The target is 5-carboxymethyl-2-hydroxymuconate isomerase from Gammaproteobacteria.

Target sequence: MPHCVIEYSRPLELTVSPEDLMESVYLGAVSSELFEEAAIKVRAIPYDHYRVTAGIESGMRFIHVTARILSGRNREQKRLLSSGLLKCLERFSLENVSLTVEVVDMDREVYAKTVVL

Starting nanobody (VHH), numbered sequentially along the chain: QVQLQESGGGLVQPGGSLRLSCAASGFTLSNYYMYWVRQAPEKGLEWVSTIMRSTNIPYYKDSVKGRFTVSRDNAKNTLYLQMNSLKPEDAAQYYCAASKGPGQFGAGYRGQGTQVTVSS

A model of the two together, with the target as the first chain:
């Protein structure tokens, strides 16, 4: 049941589509083989207001991926997931961008889901 | 009319190689997410590989990384899957598929498939 949330700088849409970002992250999660492919959920949200830099460098943009996963994976599995997703983002060869990934456990015992058709 | 036609399957020994082709008509491959998926007897569809639209960035199921290579020839409007070091667990009906939206293996167009058999 991973939920992959992509937060990114709006100006990046001039060089990469949100659809391509979502597809890349989705495929990164599928390729980890930690999840059923039908269970992976991905969404993206642009930010119009943000600050990324440690000083006067202007125009730096960001992509941050949070992979929220059901608890039970060990540290090595989580490291492989975060590094794999980061590599997926790096493949776009974007410039002047901060790329980050975090993996967060969701408590399996209190997670609920349903599908309404 | 949109059509996808797979070819290049066959019988091969373990460790052997095959190259699958998927010819597309009725649409331009580079505008779609192109997929290779496979189905073994009594199993569901399994994602194998994707090539990103327009950028040719390839993605692979972990168990095929380093053995399979997806590629696209836009002039021929054709998708390829080079399969090396084939294993018995790779035996399946292989389909190419196309989708405009992310995360939609086989939700768009899919061909009839081509059979890959791996036995000694």
């Amino acid at each position: 049941m991973p939920h992959c949330v992509i937060e990114y700088s709006r100006p990046l849409e001039l060089t990469v589509s949100p659809e391509d970002l979502m597809e890349s992250v989705y495929l990164g999660a599928v390729s980890s083989e930690l999840f059923e492919e039908a269970a992976i959920k991905v969404r993206a949200i642009p930010y119009d207001h943000y600050r990324v830099t440690a000083g006067i460098e202007s125009g730096m943009r960001f992509i941050h991926v949070t992979a929220r996963i059901l608890s039970g994976r060990n540290r090595e599995q989580k490291r492989l997931l975060s590094s794999g997703l980061l590599k997926c983002l790096e493949r776009f060869s974007l410039e002047n961008v901060s790329l980050t990934v975090e993996v967060v456990d969701m408590d399996r015992e209190v997670y609920a889901k349903t599908v309404v058709l | 009319q949109v059509q996808l036609q797979e070819s290049g399957g066959g019988l091969v020994q373990p460790g052997g190689s095959l190259r699958l082709s998927c010819a597309a008509s009725g649409f331009t491959l580079s505008n779609y997410y192109m997929y290779w998926v496979r189905q073994a007897p009594e199993k569901g569809l399994e994602w194998v590989s994707t090539i990103m639209r327009s950028t040719n960035i390839p993605y692979y199921k972990d168990s095929v990384k380093g053995r399979f290579t997806v590629s696209r020839d836009n002039a021929k409007n054709t998708l390829y899957l080079q399969m090396n070091s084939l294993k018995p667990e790779d035996a399946a009906q292989y389909y190419c598929a196309a989708s405009k939206g992310p995360g939609q293996f086989g939700a768009g167009y899919r061909g009839q498939g081509t059979q890959v058999t791996v036995s000694s």

All structures and binding changes here are computed by a model, not measured.

With Y35→L and Y59→R, the binder is expected to bind much less tightly than the starting design, our reference. In CDR1, Y35 hydrogen-bonds to target E23, while Y59 in CDR2 hydrogen-bonds to target S24 and rests against L27 and C88. The variant cannot be placed reliably, so its contacts are unknown. Leucine lacks a hydroxyl and arginine puts charge where a ring was, so either mutation could be responsible.

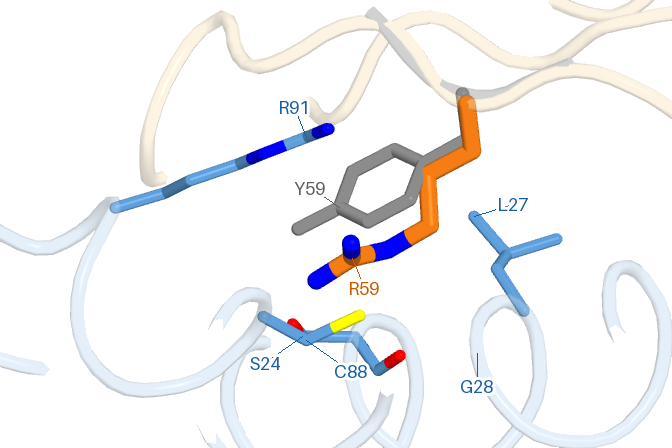
Y59→R laid onto the reference pose near target S24, L27, C88 and R91, with the old side chain gray, the new one orange and target residues blue. Dashes in these pictures mark polar contacts in a single prediction; only those that persist from model to model count as bonds in the text.

Under Y33→K, the predicted affinity moves downward. Binder Y33, in CDR1, hydrogen-bonds to target D20 and the backbone of E19, and lies against E23. Lysine might seem suited to these acidic neighbors, but the model finds no trustworthy arrangement for this design. Positive charge apparently cannot replace tyrosine's shape and hydrogen bonding, and Y33 stays.

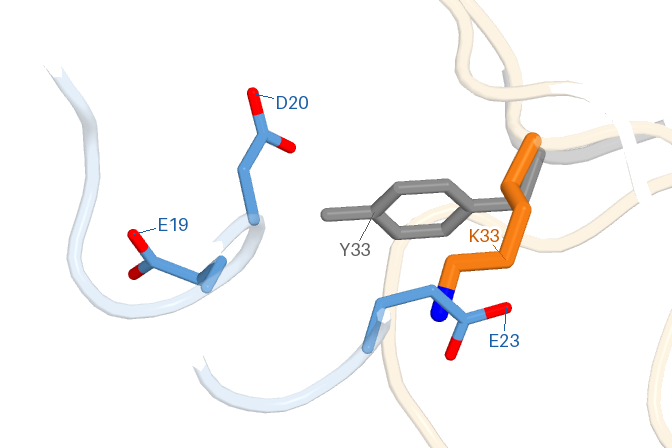
Y33→K laid onto the reference pose, beside target E19, D20 and E23.

Should the binder carry M52→L and N56→D, its affinity is predicted to hold roughly steady. In CDR2, leucine keeps methionine's contacts with target E23 and F92 but not D20, and position 56 has no lasting partner before or after. Binder R53 loses its salt bridge to target D20, and binder W47 leaves target S31. These losses seem tolerable or offset, but neither mutation is carried forward.

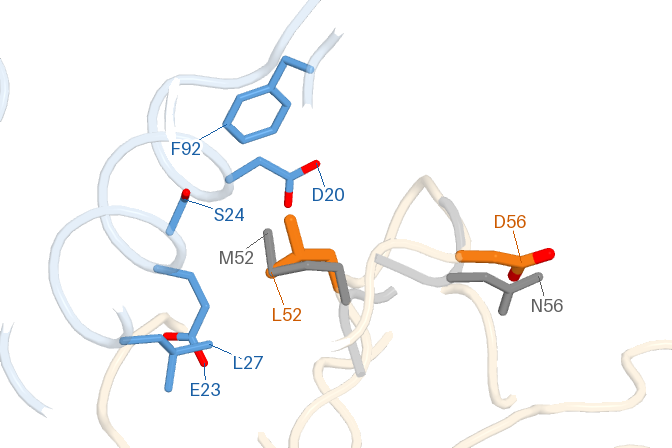
M52→L and N56→D, with target D20, E23, S24, L27 and F92.

With Y35→G and P58→W, binding is expected to be less tight, and the design is set aside. Glycine removes the side chain that bonds to target E23, while tryptophan adds bulk at a CDR2 position whose backbone bonds to target R91. No dependable pose emerges, and the effects cannot be separated. Both designs lacking Y35 do poorly, which suggests, without isolating it, that this tyrosine matters.

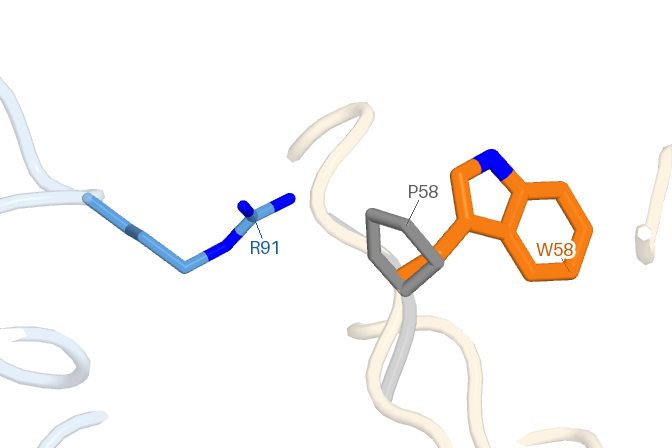
P58→W beside target R91.

Under G101→Y, the computed affinity moves sharply upward, and this design becomes the reference. Neither residue at this CDR3 position makes a persistent target contact. The gains lie elsewhere: binder Y59 now hydrogen-bonds to the backbone of target C88 and leans on R91, and binder P102 reaches target E19. Glycine is unusually flexible, so replacing it may steady the loop in a useful shape, although direct contacts do not explain the result.

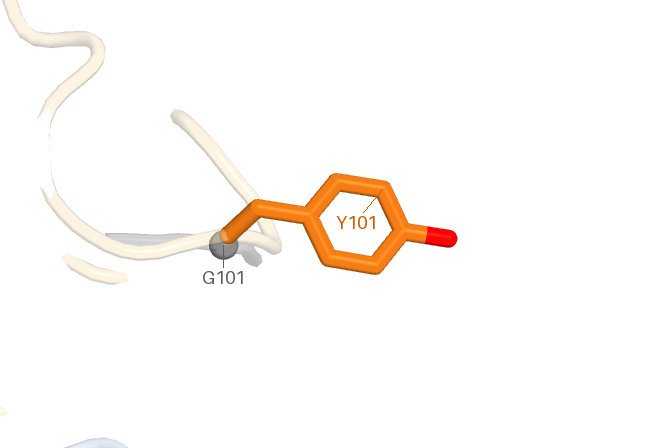
G101→Y, with no target residue near enough to draw.

Should the binder carry G103→K, its modelled affinity will fall steeply. The backbone of G103, in CDR3, hydrogen-bonds to target E23, whereas lysine only grazes E23 and Y26. Binder F105 gains packing against target L27 and V30, but binder Y59 loses its newly formed contacts and M52 separates from target S24. A long side chain probably keeps the loop backbone from approaching closely, and glycine is retained.

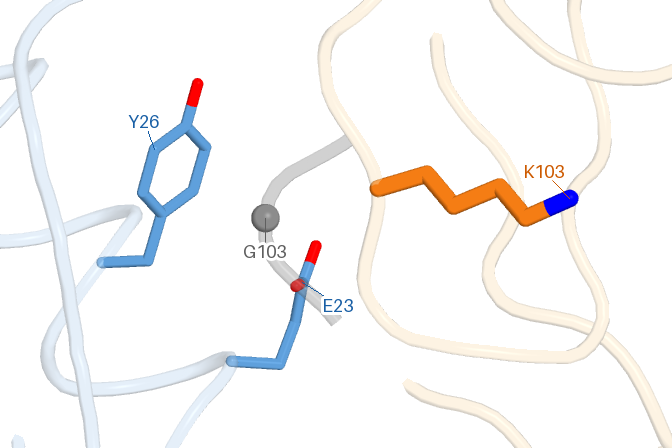
G103→K next to target E23 and Y26.

With Y33→L, the binder is expected to bind far less tightly. In the reference, Y33 hydrogen-bonds to the side chain of target D20 and the backbone of E19 and D20, while resting on E23. Leucine is hydrophobic, and its side chain can form none of those bonds. That is a plausible cause, though the variant's placement is too uncertain to inspect.

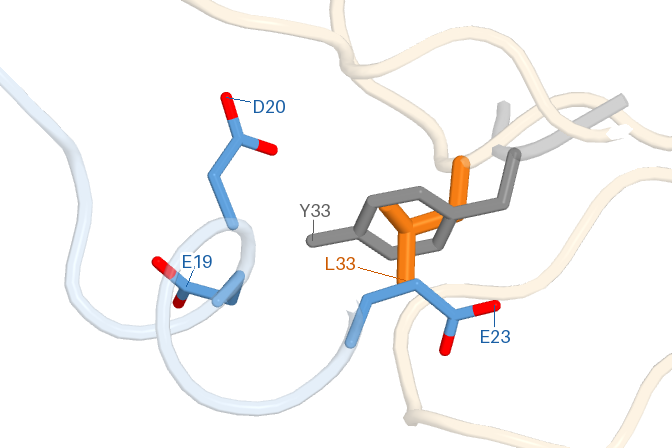
Y33→L with target E19, D20 and E23.

Under Y33→N, the predicted affinity also drops a long way. Asparagine can hydrogen-bond, but it is short and merely brushes target D20 and E23. Binder Y59 loses its bond to target C88, and binder D62 comes near the similarly charged target E33. Since charged, hydrophobic and small polar replacements all fall short, position 33 seems to need tyrosine's combination of reach, ring and hydroxyl.

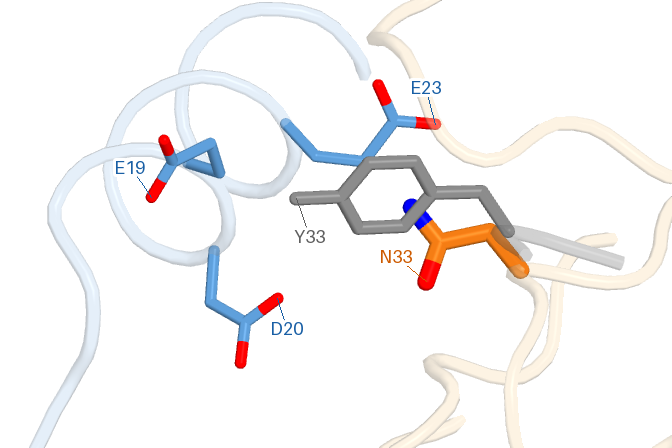
Y33→N with target E19, D20 and E23.

Should the binder carry I57→V and P102→T, its affinity is predicted to fall greatly. In CDR2, I57 touches target R91 and F92, but the smaller valine reaches only R91. In CDR3, P102 fits against target E19, M22 and E23, of which threonine keeps only E23. New hydrogen bonds from binder T55 to target D20 evidently do not compensate. Lost packing at either site could explain the decline, and the reference stands.

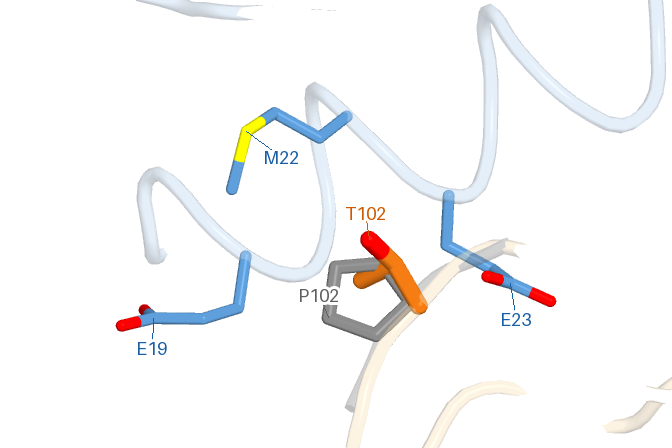
P102→T beside target E19, M22 and E23.

With P58→T, the binder is expected to bind more tightly, and the mutation joins Y101 in the reference. The backbone hydrogen bond from position 58 to target R91 persists, while binder M52 shifts its packing from target S24 to F92. Removing proline's constraint may let CDR2 settle so that methionine meets a more hydrophobic partner. The threonine side chain itself shows no new target contact.

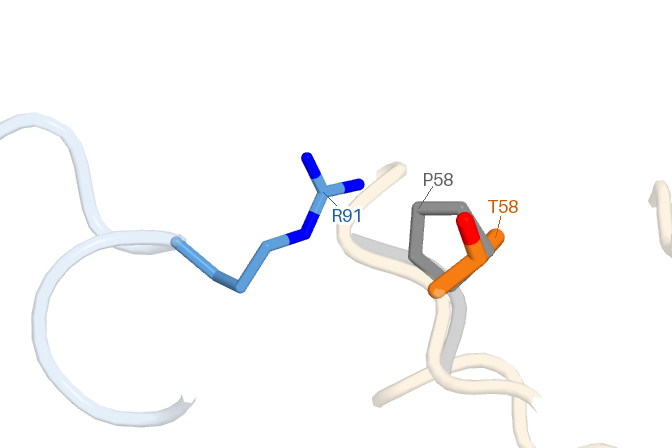
P58→T beside target R91.

Under P102→W and F105→V, the computed affinity moves far downward. Tryptophan still meets target E19 and M22 but loses E23. Binder F105 spans target Y26, V30 and E37, whereas valine scarcely reaches Y26. The binder's framework picks up contacts with target E33 and E37, yet its CDR2 loses the M52 contact with F92 and the Y59 bond to C88. Reshaping CDR3 may tilt the whole binder, though neither mutation can be blamed alone, and neither is kept.

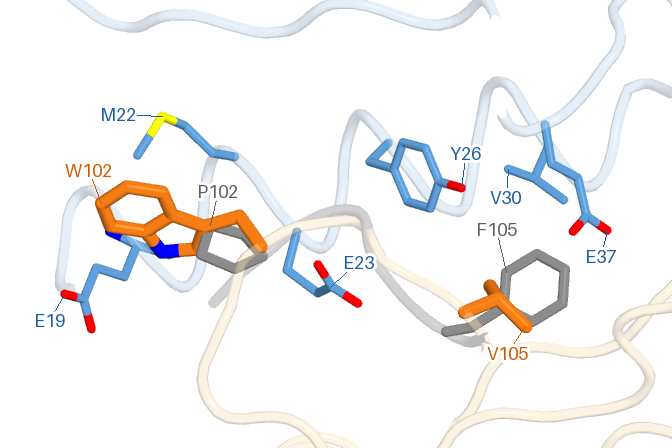
P102→W and F105→V among target E19, M22, E23, Y26, V30 and E37.

Should the binder carry I57→R, the model predicts a large fall in affinity. Arginine lies against target F92 just as isoleucine does, but the surrounding binder residues suffer: M52 leaves F92, R53 loses its salt bridge to target D20, and Y59 loses its bond to target C88. A long, positive side chain probably fits poorly at this hydrophobic spot beside target R91.

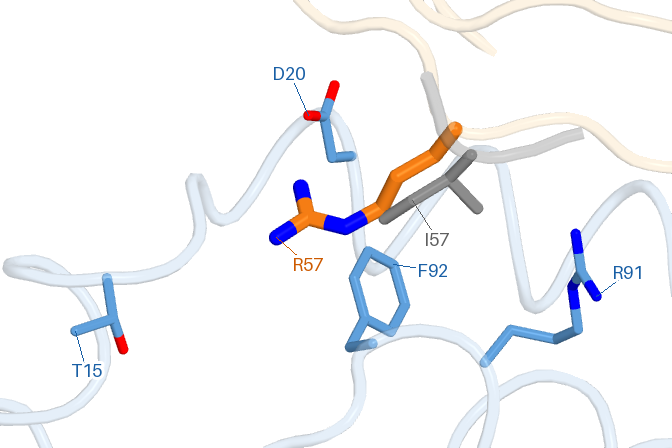
I57→R with target D20, R91 and F92.

With Y59→D, much weaker binding is expected. In the reference, Y59 nestles among target S24, L27, C88 and R91, hydrogen-bonding to S24 and the C88 backbone, and so links two helical stretches. The aspartate variant has no reliably predicted position on the target. A short, charged side chain presumably cannot fill the space the ring leaves.

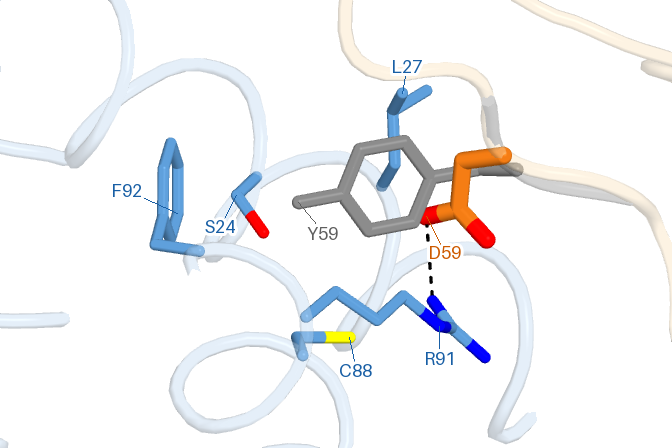
Y59→D among target S24, L27, C88, R91 and F92.

Under I57→Q, the modelled affinity moves strongly downward. Glutamine touches target R91 and hydrogen-bonds to its backbone, but gives up isoleucine's contact with F92. Binder M52 also leaves F92, and binder Y59 again loses its bond to target C88. Taken with the valine and arginine designs, this suggests that isoleucine's hydrophobic shape is worth more here than an added hydrogen bond, and I57 remains.

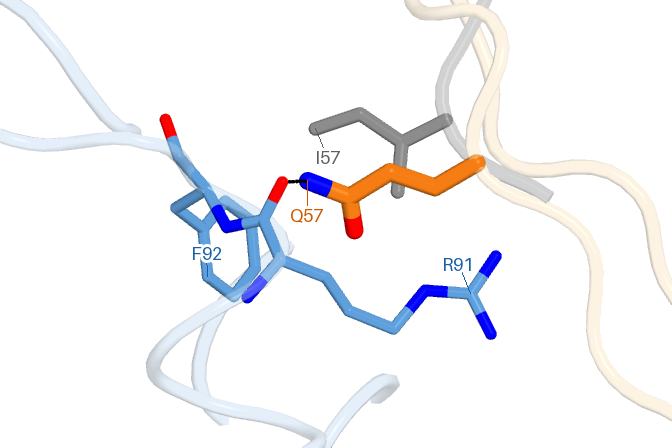
I57→Q beside target R91 and F92.

Should the binder carry R53→Y, its predicted affinity will fall markedly. R53, in CDR2, forms salt bridges with target E19 and D20, while tyrosine finds no stable partner. Binder S54 gains a hydrogen bond to D20 and binder M52 touches target S24, but these apparently cannot replace a positive charge facing the acidic patch. The reference keeps its arginine.

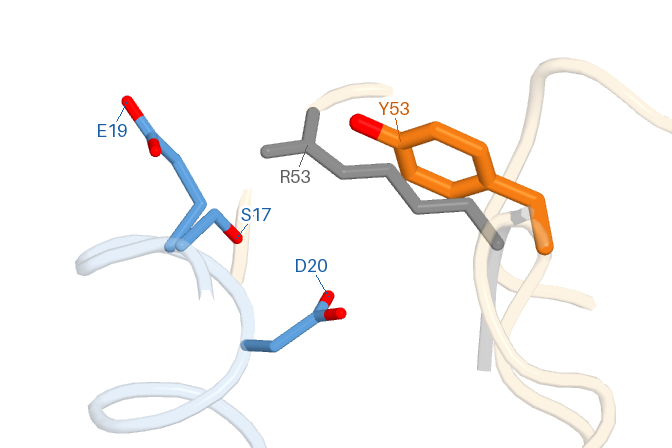
R53→Y near target S17, E19 and D20.

With S54→K and Q104→G, the binder is expected to bind more tightly, and both mutations enter the reference. The contacts do not explain why: position 54 in CDR2 has no consistent target partner either way, and position 104 in CDR3 only skims target Y26 before and after. Lysine might add longer-range attraction to the acidic patch, or glycine might ease the loop's turn, but neither can be credited separately.

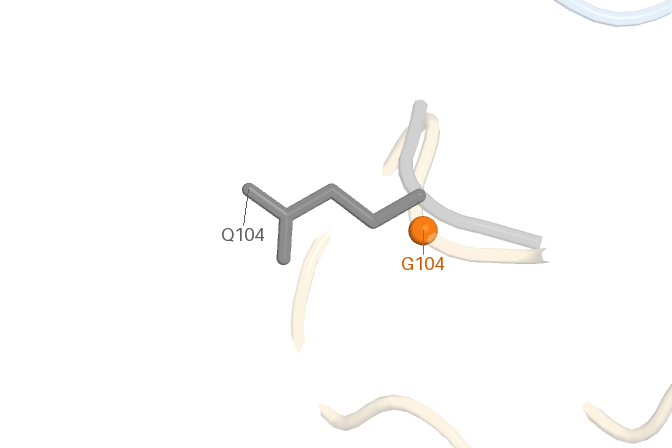
Q104→G, with no target residue close enough to draw.

Under Y59→D, now made in this updated reference, the computed affinity again moves far downward. This time aspartate is modelled in a salt bridge with target R91, replacing all of tyrosine's packing and hydrogen bonds. Binder T58 loses its backbone bond to R91, and binder K65 comes close to that same positive residue. The new charge pair appears a poor trade for a well-seated ring, and Y59 stays.

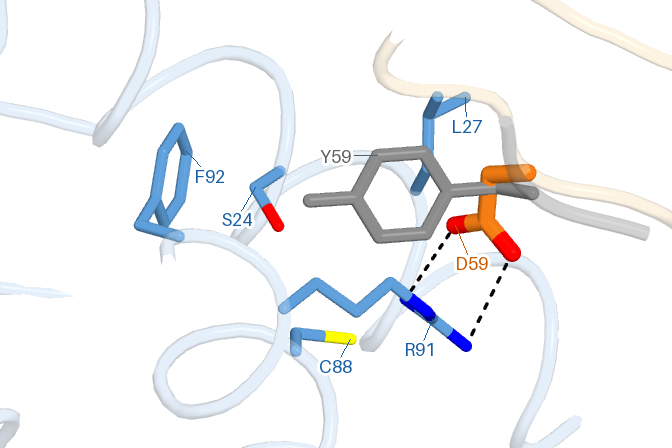
Y59→D with target S24, L27, C88, R91 and F92.

Should the binder carry Y101→R, its affinity is predicted to stay about level, so the reference is unchanged. Y101 has only a glancing contact with target E23, and arginine makes no sustained contact. That such different side chains serve similarly supports the idea that the earlier gain comes from replacing glycine, with little need for an aromatic ring.

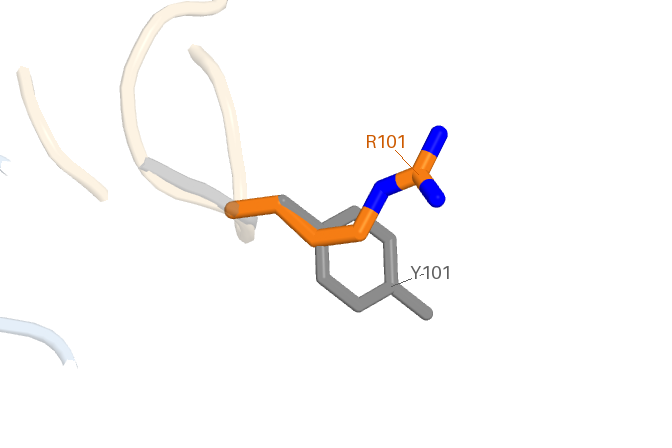
Y101→R, with no target residue within drawing range.

The best design overall carries S54→K, P58→T, G101→Y and Q104→G. It is predicted to bind much more tightly than the start, and its interface is modelled with confidence.

Final sequence: QVQLQESGGGLVQPGGSLRLSCAASGFTLSNYYMYWVRQAPEKGLEWVSTIMRKTNITYYKDSVKGRFTVSRDNAKNTLYLQMNSLKPEDAAQYYCAASKYPGGFGAGYRGQGTQVTVSS

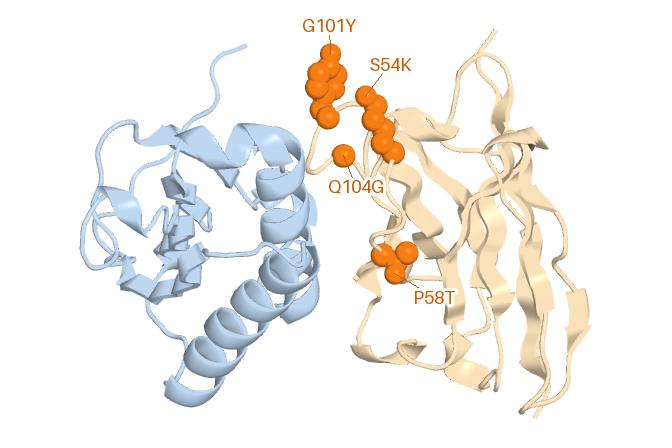
The whole final complex, with the target pale blue, the binder pale orange and side chains that differ from the start as orange spheres.

The predictions favor a binder that meets the target's acidic E19, D20 and E23 with well-placed hydrogen bonds and positive charge. That means tyrosine at binder position 33 and probably 35, arginine at 53, and glycine at 103, whose backbone reaches E23. Across the site, they favor binder Y59 seated among target S24, L27, C88 and R91, with I57 and a hydrophobic residue at 52 against target F92. Binder P102 and F105 supply packing around target M22, Y26 and V30 and look worth keeping, though each is changed only alongside another mutation. Binder W47 and T50 cover target L27, and binder K61 pairs with target E33, but these positions are untested.

The predicted gains come from side chains that have little direct contact with the target: threonine at 58, tyrosine or arginine in place of glycine at 101, and K54 together with G104. The predictions argue against replacing the contacting tyrosines, placing polar or charged residues at 57, removing the charge at 53 or adding a long side chain at 103, even when the mutation brings a new hydrogen bond or salt bridge.